The target was a DUF4360 domain-containing protein from Actinomadura. The site was a face of beta strands rich in serine, threonine and alanine, along with arginine side chains and neighboring proline-rich loops.

Target sequence: MMNAGHTAITALSAALVLTPLPASADADVPPPGSVSVALTTLSGSGCPQGTVMIDSRVESFTVRYSNYRAMAGVDQPPRSFRKSCSGGLKVSHPPEFTYGIMKVKQEGYGELQDGASGSMRSAFSHPGAPAGKGSEHVIQGPYFHNWQFIDQSDVPEVPVKPCDSPSTITLATEMRIDAGTSDNSKTSYMVLDDVDNDPGSTYHFYWKHC

The starting design, a 63-residue minibinder: MEEKYSVKRVENLETGDGVIEVLDEDDFFINQVEESDIDNAEELLENKPQELAEKAIKFYQEQ

This is the structural model for those sequences.
Amino acid sequence: MMNAGHTAITALSAALVLTPLPASADADVPPPGSVSVALTTLSGSGCPQGTVMIDSRVESFTVRYSNYRAMAGVDQPPRSFRKSCSGGLKVSHPPEFTYGIMKVKQEGYGELQDGASGSMRSAFSHPGAPAGKGSEHVIQGPYFHNWQFIDQSDVPEVPVKPCDSPSTITLATEMRIDAGTSDNSKTSYMVLDDVDNDPGSTYHFYWKHC
Amino acid sequence: MEEKYSVKRVENLETGDGVIEVLDEDDFFINQVEESDIDNAEELLENKPQELAEKAIKFYQEQ
């Protein structure tokens, strides 16, 4: 008589525990740990191979650069005044969700001499959200500080990826230094690479149910 | 005669498949498409890069 040892109540409880529970049907965002973003292509002088990392969260992903510096001055390489980076990304997420990008925050450091300027142009795209012209931000020297650029859309107007389209994103950035009328014996530069403060480009998801 | 675009081939880091990258005349990224999605992409890349760029832009916009 081994039936009490099988504990039919325990077997029923184990069967209930073994059934996968769906993510909450009313959840506004995917479950923690269910979103990841991976590079599929990378190109440009601002992101040499091996210098880019991506940190992914449900609410956002951050692209971290370790060598994205544009600079101008008589002792600087002539082609270093312009750097660029473009990349393709693949987003993994539960299939009952889709996304748009509602906010882009980019952070770095710069030292621009009086009469110099620095600029950053950026764009992203995904199915349903063409890149268009992107955005451009300009800093005029003298400027010797951390910088931050934010581009944000109102939520009802965030373009959303169609549910049956590929979950891909393209990113494009360009930084330029114009020495202008500055004392060219001094370097002007901008960096999207600040080892002390862990800056980068953060792209905030807007999640929707399919 | 007038070159509005430049194109280059890069590799998908996960698959090794060819990807056509399109840049504007200021070398700013416009888009990219899988090489296999464009008929005759290899020959166009070598011989008619402006035509390849235009096909890639059109393909992407129709996604």

All structures and binding outcomes here were computed predictions, and none was measured experimentally. Each trial applied one or two swaps to the best design so far, called the baseline, and was compared with it.

## Trial 1: F29A

The loop swap F29A was predicted to improve binding, and it became the baseline. The phenylalanine had rested on the target's S86, T170 and A172, whereas alanine only grazed S86 and A172. Elsewhere, binder D26 gained a salt bridge to target R121 and binder Q63 met target P166, while binder E21 lost its hydrogen bond to target S43. Removing the bulky ring may have let the binder settle more comfortably.

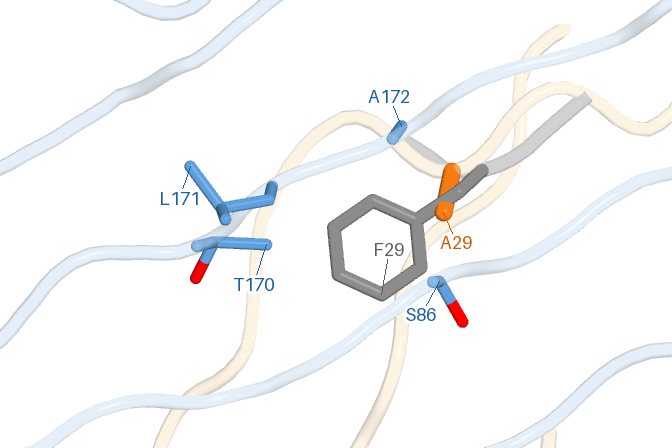
F29A, with the old side chain in gray, the new one in orange, and target residues S86, T170, L171 and A172 in blue. Each close-up shows one of several predicted models, with close polar atoms joined by dashes; some don't hold up in repeat predictions, and the text doesn't count them.

## Trial 2: L13Y

Computed binding went down with L13Y. In this binder loop, leucine lay against the target's L39, T40 and T41 and made a backbone-to-backbone hydrogen bond with T40. Tyrosine kept that bond but lost the contact with T41, so its larger, rigid ring probably fitted the strand less well.

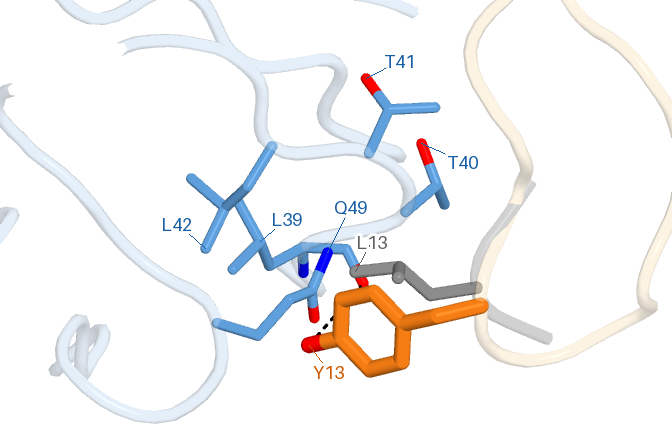
L13Y beside target residues L39, T40, T41, L42 and Q49.

## Trial 3: I30L

The calculation favored I30L, in the binder's third strand, and the swap was carried forward. Both residues made a backbone hydrogen bond to the target's S125, so the contacts did not explain the gain.

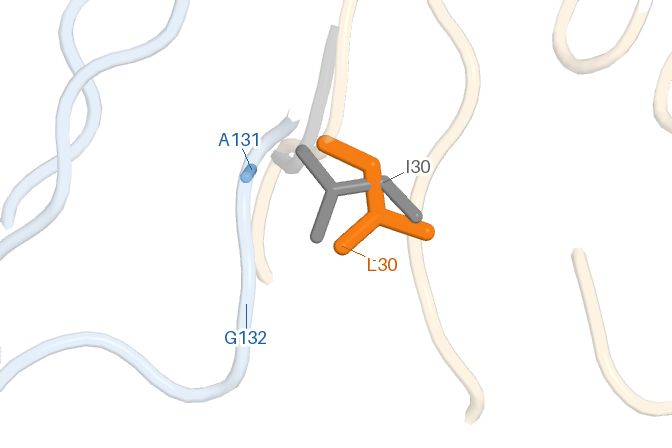
I30L near target residues A131 and G132.

## Trial 4: Q63L

Q63L, at the binder's C-terminus, was expected to reduce affinity. Glutamine had nestled against the target's P127 and P166, with a backbone hydrogen bond to S165, while leucine simply leaned on S165. Binder Y60 also shifted its packing from target S125 to P127 and lost its hydrogen bonds to S125, suggesting that the disturbance spread into the adjoining helix.

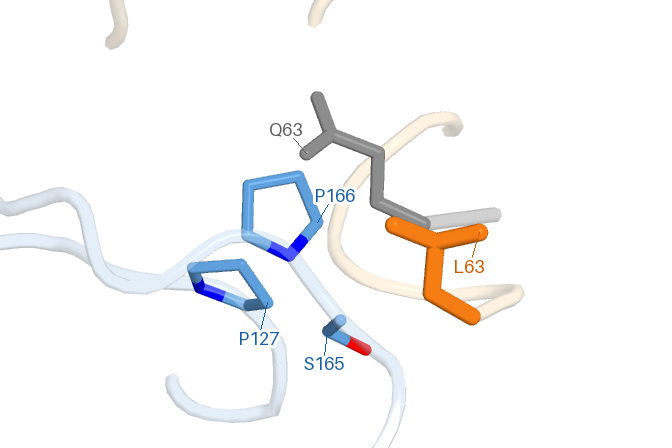
Q63L with target residues P127, S165 and P166.

## Trial 5: E11F

Predicted binding was essentially unchanged by E11F, and the baseline stood. Glutamate and phenylalanine alike only brushed the target's T40 and T41 from the binder's first strand, and binder Q32 lost its packing against T41. The added hydrophobic ring apparently had little to bury itself against.

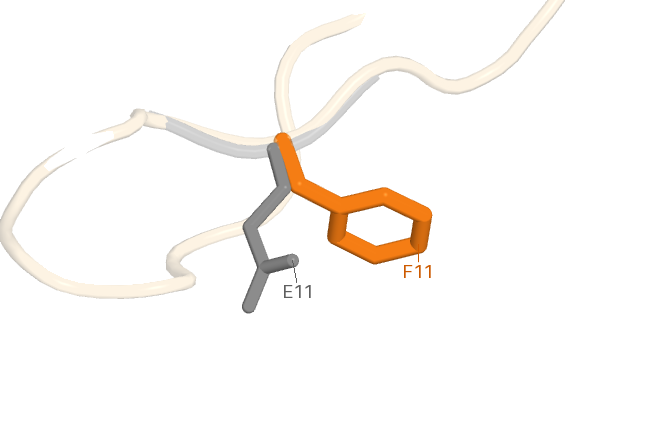
E11F, with no target residue close enough to be drawn.

## Trial 6: F28Y and L30I

Together, F28Y and L30I were predicted to impair binding severely. Binder F28 had reached from a loop across the target's R121, S122, A123, A172, T173 and E174, but the variant could not be placed reliably on the target. Since L30I merely restored the isoleucine of an earlier baseline, tyrosine was the likely cause. Its extra hydroxyl may have been hard to accommodate where a plain ring lay over small alanines.

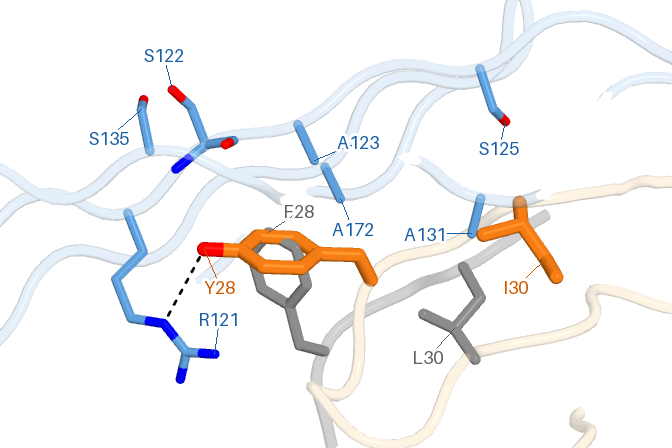
F28Y and L30I among target residues including R121, A123, S125 and A172.

## Trial 7: Y60K

Y60K, in the binder's second helix, left computed binding about the same and was not kept. Tyrosine had both packed against and hydrogen bonded with the target's S125 and H126, whereas lysine only skimmed P127 and T168. Losing so much contact for so little effect suggested that the tyrosine contributed less than its appearance implied.

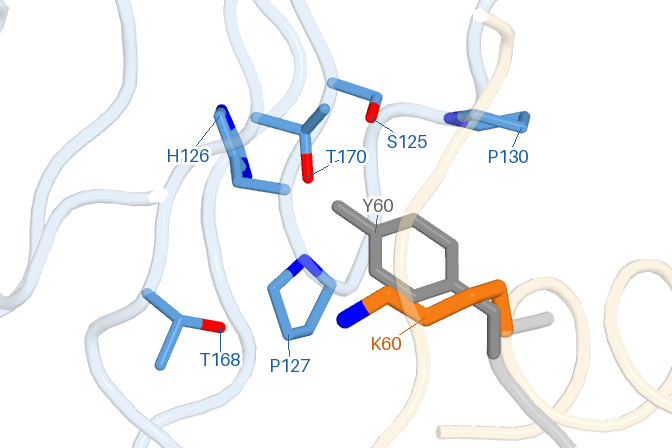
Y60K with target residues S125, H126, P127, P130, T168 and T170.

## Trial 8: D26E

The calculation was indifferent to D26E, so aspartate stayed. In the current baseline, this loop residue made only a backbone hydrogen bond to the target's R82. The longer glutamate kept it and added a salt bridge to target R121. Surface salt bridges often give little net benefit because both charges must shed water, which may have applied here.

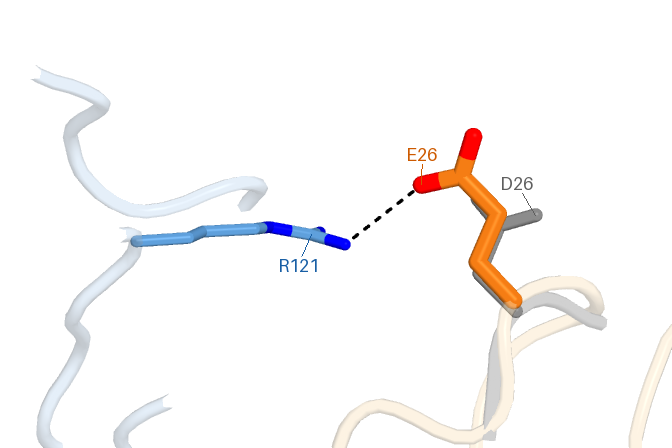
D26E and target residue R121.

## Trial 9: K8Y

With K8Y, computed binding fell sharply. Lysine had extended from the binder's first strand to hydrogen bond with the target's S43, and the variant had no dependable docked structure. A stiff aromatic ring was probably a poor substitute for a flexible chain with a charged tip.

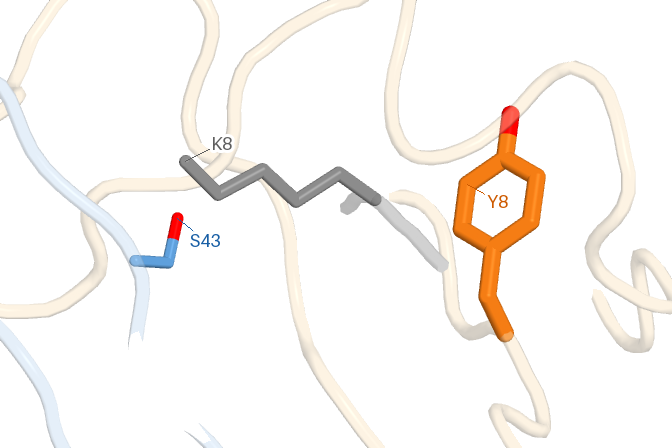
K8Y laid onto the earlier design's pose, beside target residue S43.

## Trial 10: V19T and F28Y

The pairing of V19T and F28Y was strongly disfavored by the calculation. Valine, in the binder's second strand, had sat against the target's T41, and both swaps put a hydroxyl into a previously nonpolar side chain. The binder's placement again became uncertain. This fitted the earlier suspicion about F28Y, but left the effect of V19T unknown.

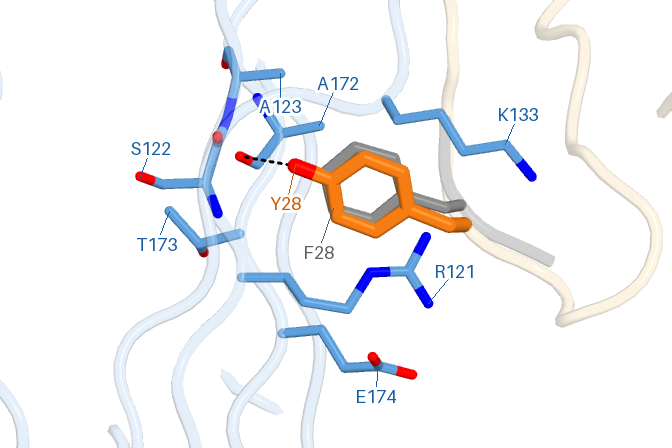
F28Y with target residues including R121, A123, A172 and E174.

## Trial 11: N31S and Q32Y

N31S with Q32Y, both in the third strand, was expected to reduce affinity greatly. Binder position 31 made only glancing contact before and after. Q32 had touched the target's T41 and T170 and hydrogen bonded to T41. Tyrosine spread farther, onto target G87 and G88, and bonded to the G87 backbone instead.

Elsewhere, binder K8 lost its bond to target S43, binder E21 switched from target S86 to S43, and binder D24 lost its salt bridge to target R121. New contacts from binder D26 and D27 to target R121 and R82, respectively, apparently did not compensate. Neither swap could be blamed alone.

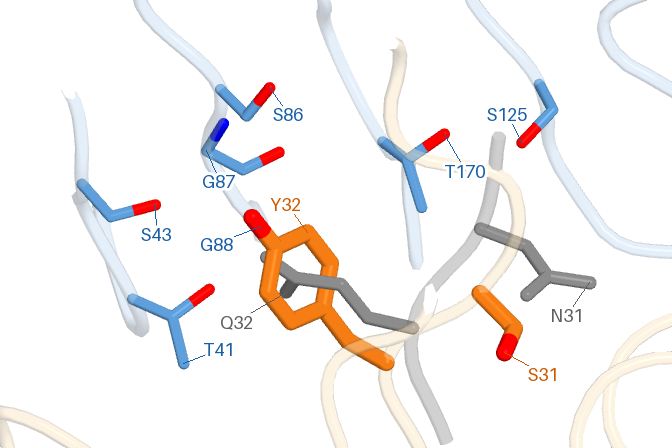
Q32Y and N31S with target residues including T41, G87, G88 and T170.

## Trial 12: L13K

Expected affinity held steady with L13K, and the baseline was retained. Lysine gave up leucine's packing on the target's L39, T40 and T41 but preserved the backbone bond to T40, while binder N12 moved against T40. Leucine's packing thus seemed dispensable, hinting that tyrosine's earlier problem had been its shape more than the lost contact.

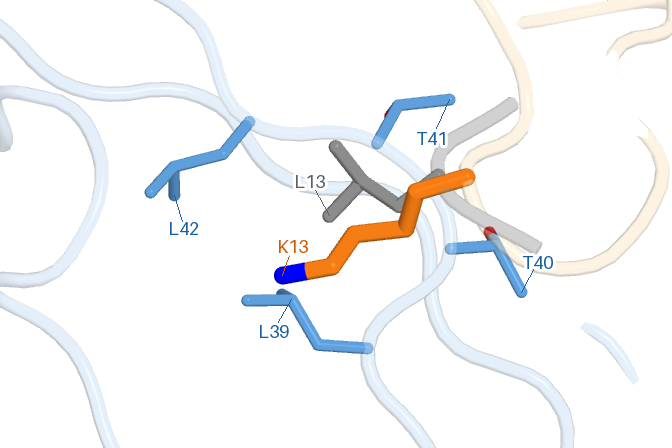
L13K alongside target residues L39, T40, T41 and L42.

## Trial 13: N12T

N12T was predicted to impair binding badly. Asparagine, at the end of the binder's first strand, had scarcely reached the target's T40 and T41, yet the variant yielded no trustworthy binding arrangement. Those contacts did not explain the result, though a beta-branched threonine might have altered the neighboring loop.

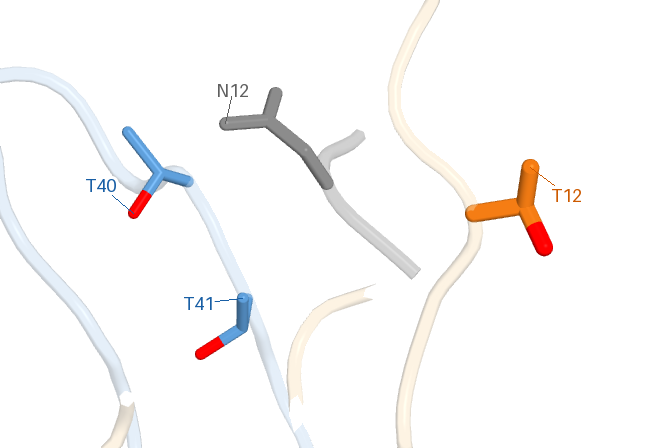
N12T laid onto the earlier design's pose, near target residues T40 and T41.

## Trial 14: F28W

The calculation disfavored F28W. Tryptophan covered the same target patch as phenylalanine, reached K133 as well, and hydrogen bonded to the backbone of target G132. However, binder D24 lost its salt bridge to target R121, binder L30 its backbone bond to target S125, and binder Q32 its packing on target T41. The larger ring seemed to gain local contact at the expense of the wider fit.

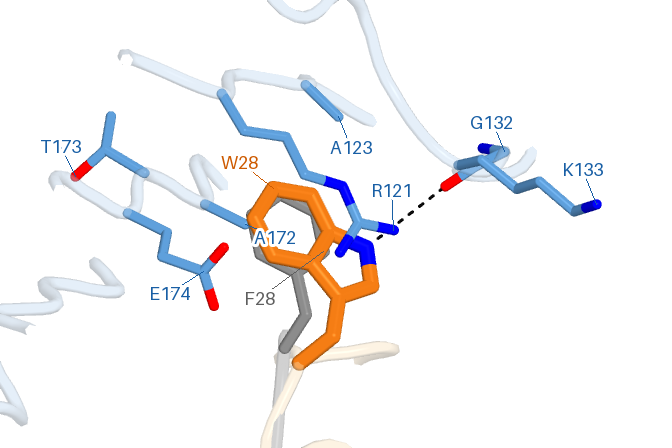
F28W with target residues including R121, A123, G132, K133 and A172.

## Trial 15: E21K

Computed binding dropped steeply with E21K, a charge reversal in the second strand. Glutamate had hydrogen bonded to the target's S86. Lysine bonded to both S86 and S43, but binder K8 lost its own bond to S43. Placing another positive charge near K8 may have pushed it away.

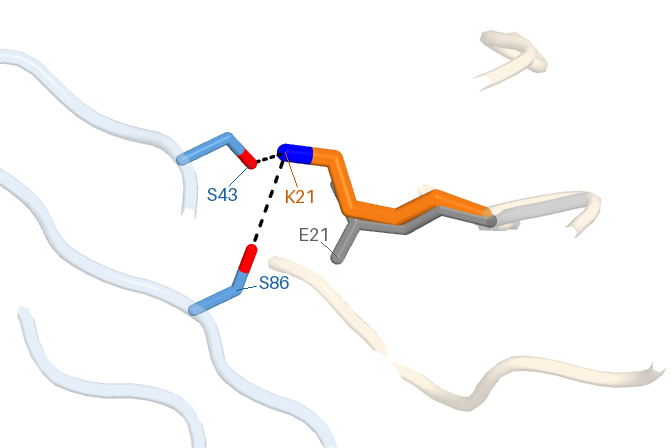
E21K with target residues S43 and S86.

## Trial 16: L13P and Q32F

Combining L13P and Q32F was expected to reduce affinity drastically, and the binder's position could no longer be assigned with confidence. Proline lacks an amide hydrogen and constrains the backbone, which could have disrupted the pairing with the target's T40. Phenylalanine could not reproduce glutamine's side-chain hydrogen bond to target T41. Either change, or both, might have been responsible.

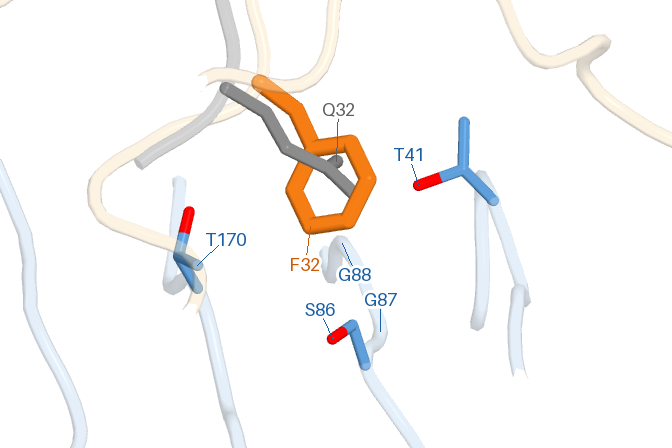
Q32F with target residues T41, S86, G87, G88 and T170.

## Trial 17: L30F

L30F was heavily disfavored by the calculation. Phenylalanine retained the backbone bond to the target's S125 and added contact with A131, while binder Y60 lost a hydrogen bond to S125 and met target P127. These modest shifts did not fully explain so large a drop, though the ring may have crowded the target's loop.

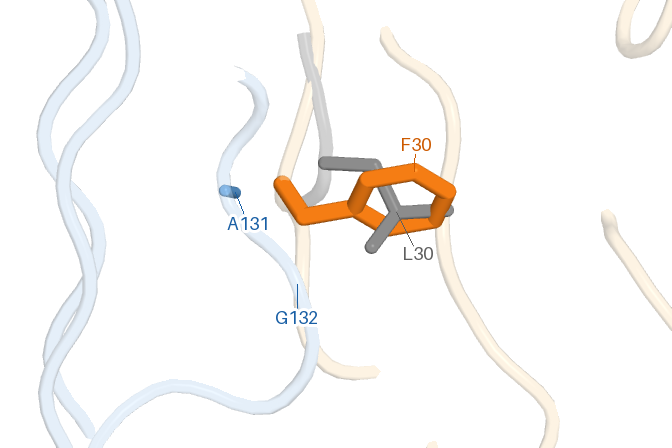
L30F near target residues A131 and G132.

## Trial 18: Y60H and E62S

Y60H with E62S, both in the second helix, was predicted to improve binding, and the pair entered the baseline. Histidine gave up tyrosine's hydrogen bonds to the target's S125 but still lay against S125 and H126 and bonded to the H126 backbone. It added contact with target P127 and a backbone-to-backbone bond with G128, while binder Q61 settled against target P130.

Binder position 62 had no lasting target contact in either form. The smaller ring may have let the helix approach the target's loop, but the two swaps were not tested separately.

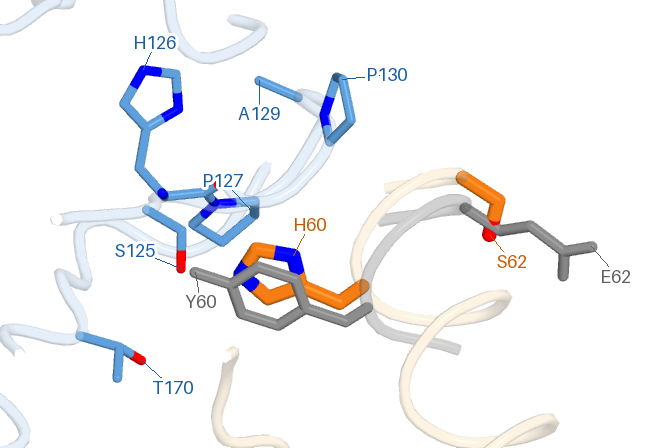
Y60H and E62S with target residues including S125, H126, P127 and P130.

## The resulting design

The best design carried F29A, I30L, Y60H and E62S. Its predicted binding was far better than that of the start, and its interface was modelled with confidence.

Final sequence: MEEKYSVKRVENLETGDGVIEVLDEDDFALNQVEESDIDNAEELLENKPQELAEKAIKFHQSQ

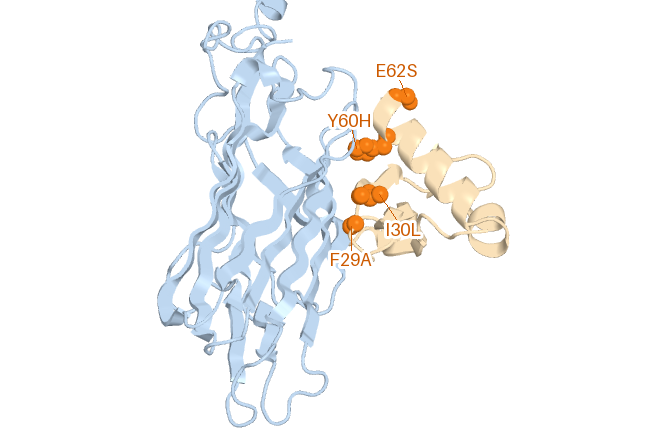
The whole final complex, with the target in pale blue, the binder in pale orange, and side chains that differ from the start as orange spheres.

## What this target wanted from a binder

The predictions favored phenylalanine at binder position 28, lying across the target patch around A123 and A172, followed by a small alanine at 29 and leucine at 30. Along the target's strands, they favored keeping the binder's polar K8, E21 and Q32, which hydrogen bonded to target S43, S86 and T41, respectively. Binder V10 and V19 supplied nonpolar contact with T41, and position 13 paired with the backbone of target T40 as either leucine or lysine.

The binder's acidic stretch of D24, D26 and D27 met the target's R121 and R82, though an extra salt bridge brought no computed gain. Against the proline-rich loops, the predictions favored binder H60 together with S62, and glutamine at 63.

The calculations argued against aromatic rings at binder positions 8, 13, 29 and 30, and against enlarging the ring at 28. They also disfavored lysine at 21, threonine at 12 and leucine at 63, as well as both paired swaps that put a ring at 32. On this surface of small side chains, added bulk often made new contacts while disturbing existing ones, and the favored designs came from swaps that kept side chains the same size or made them smaller.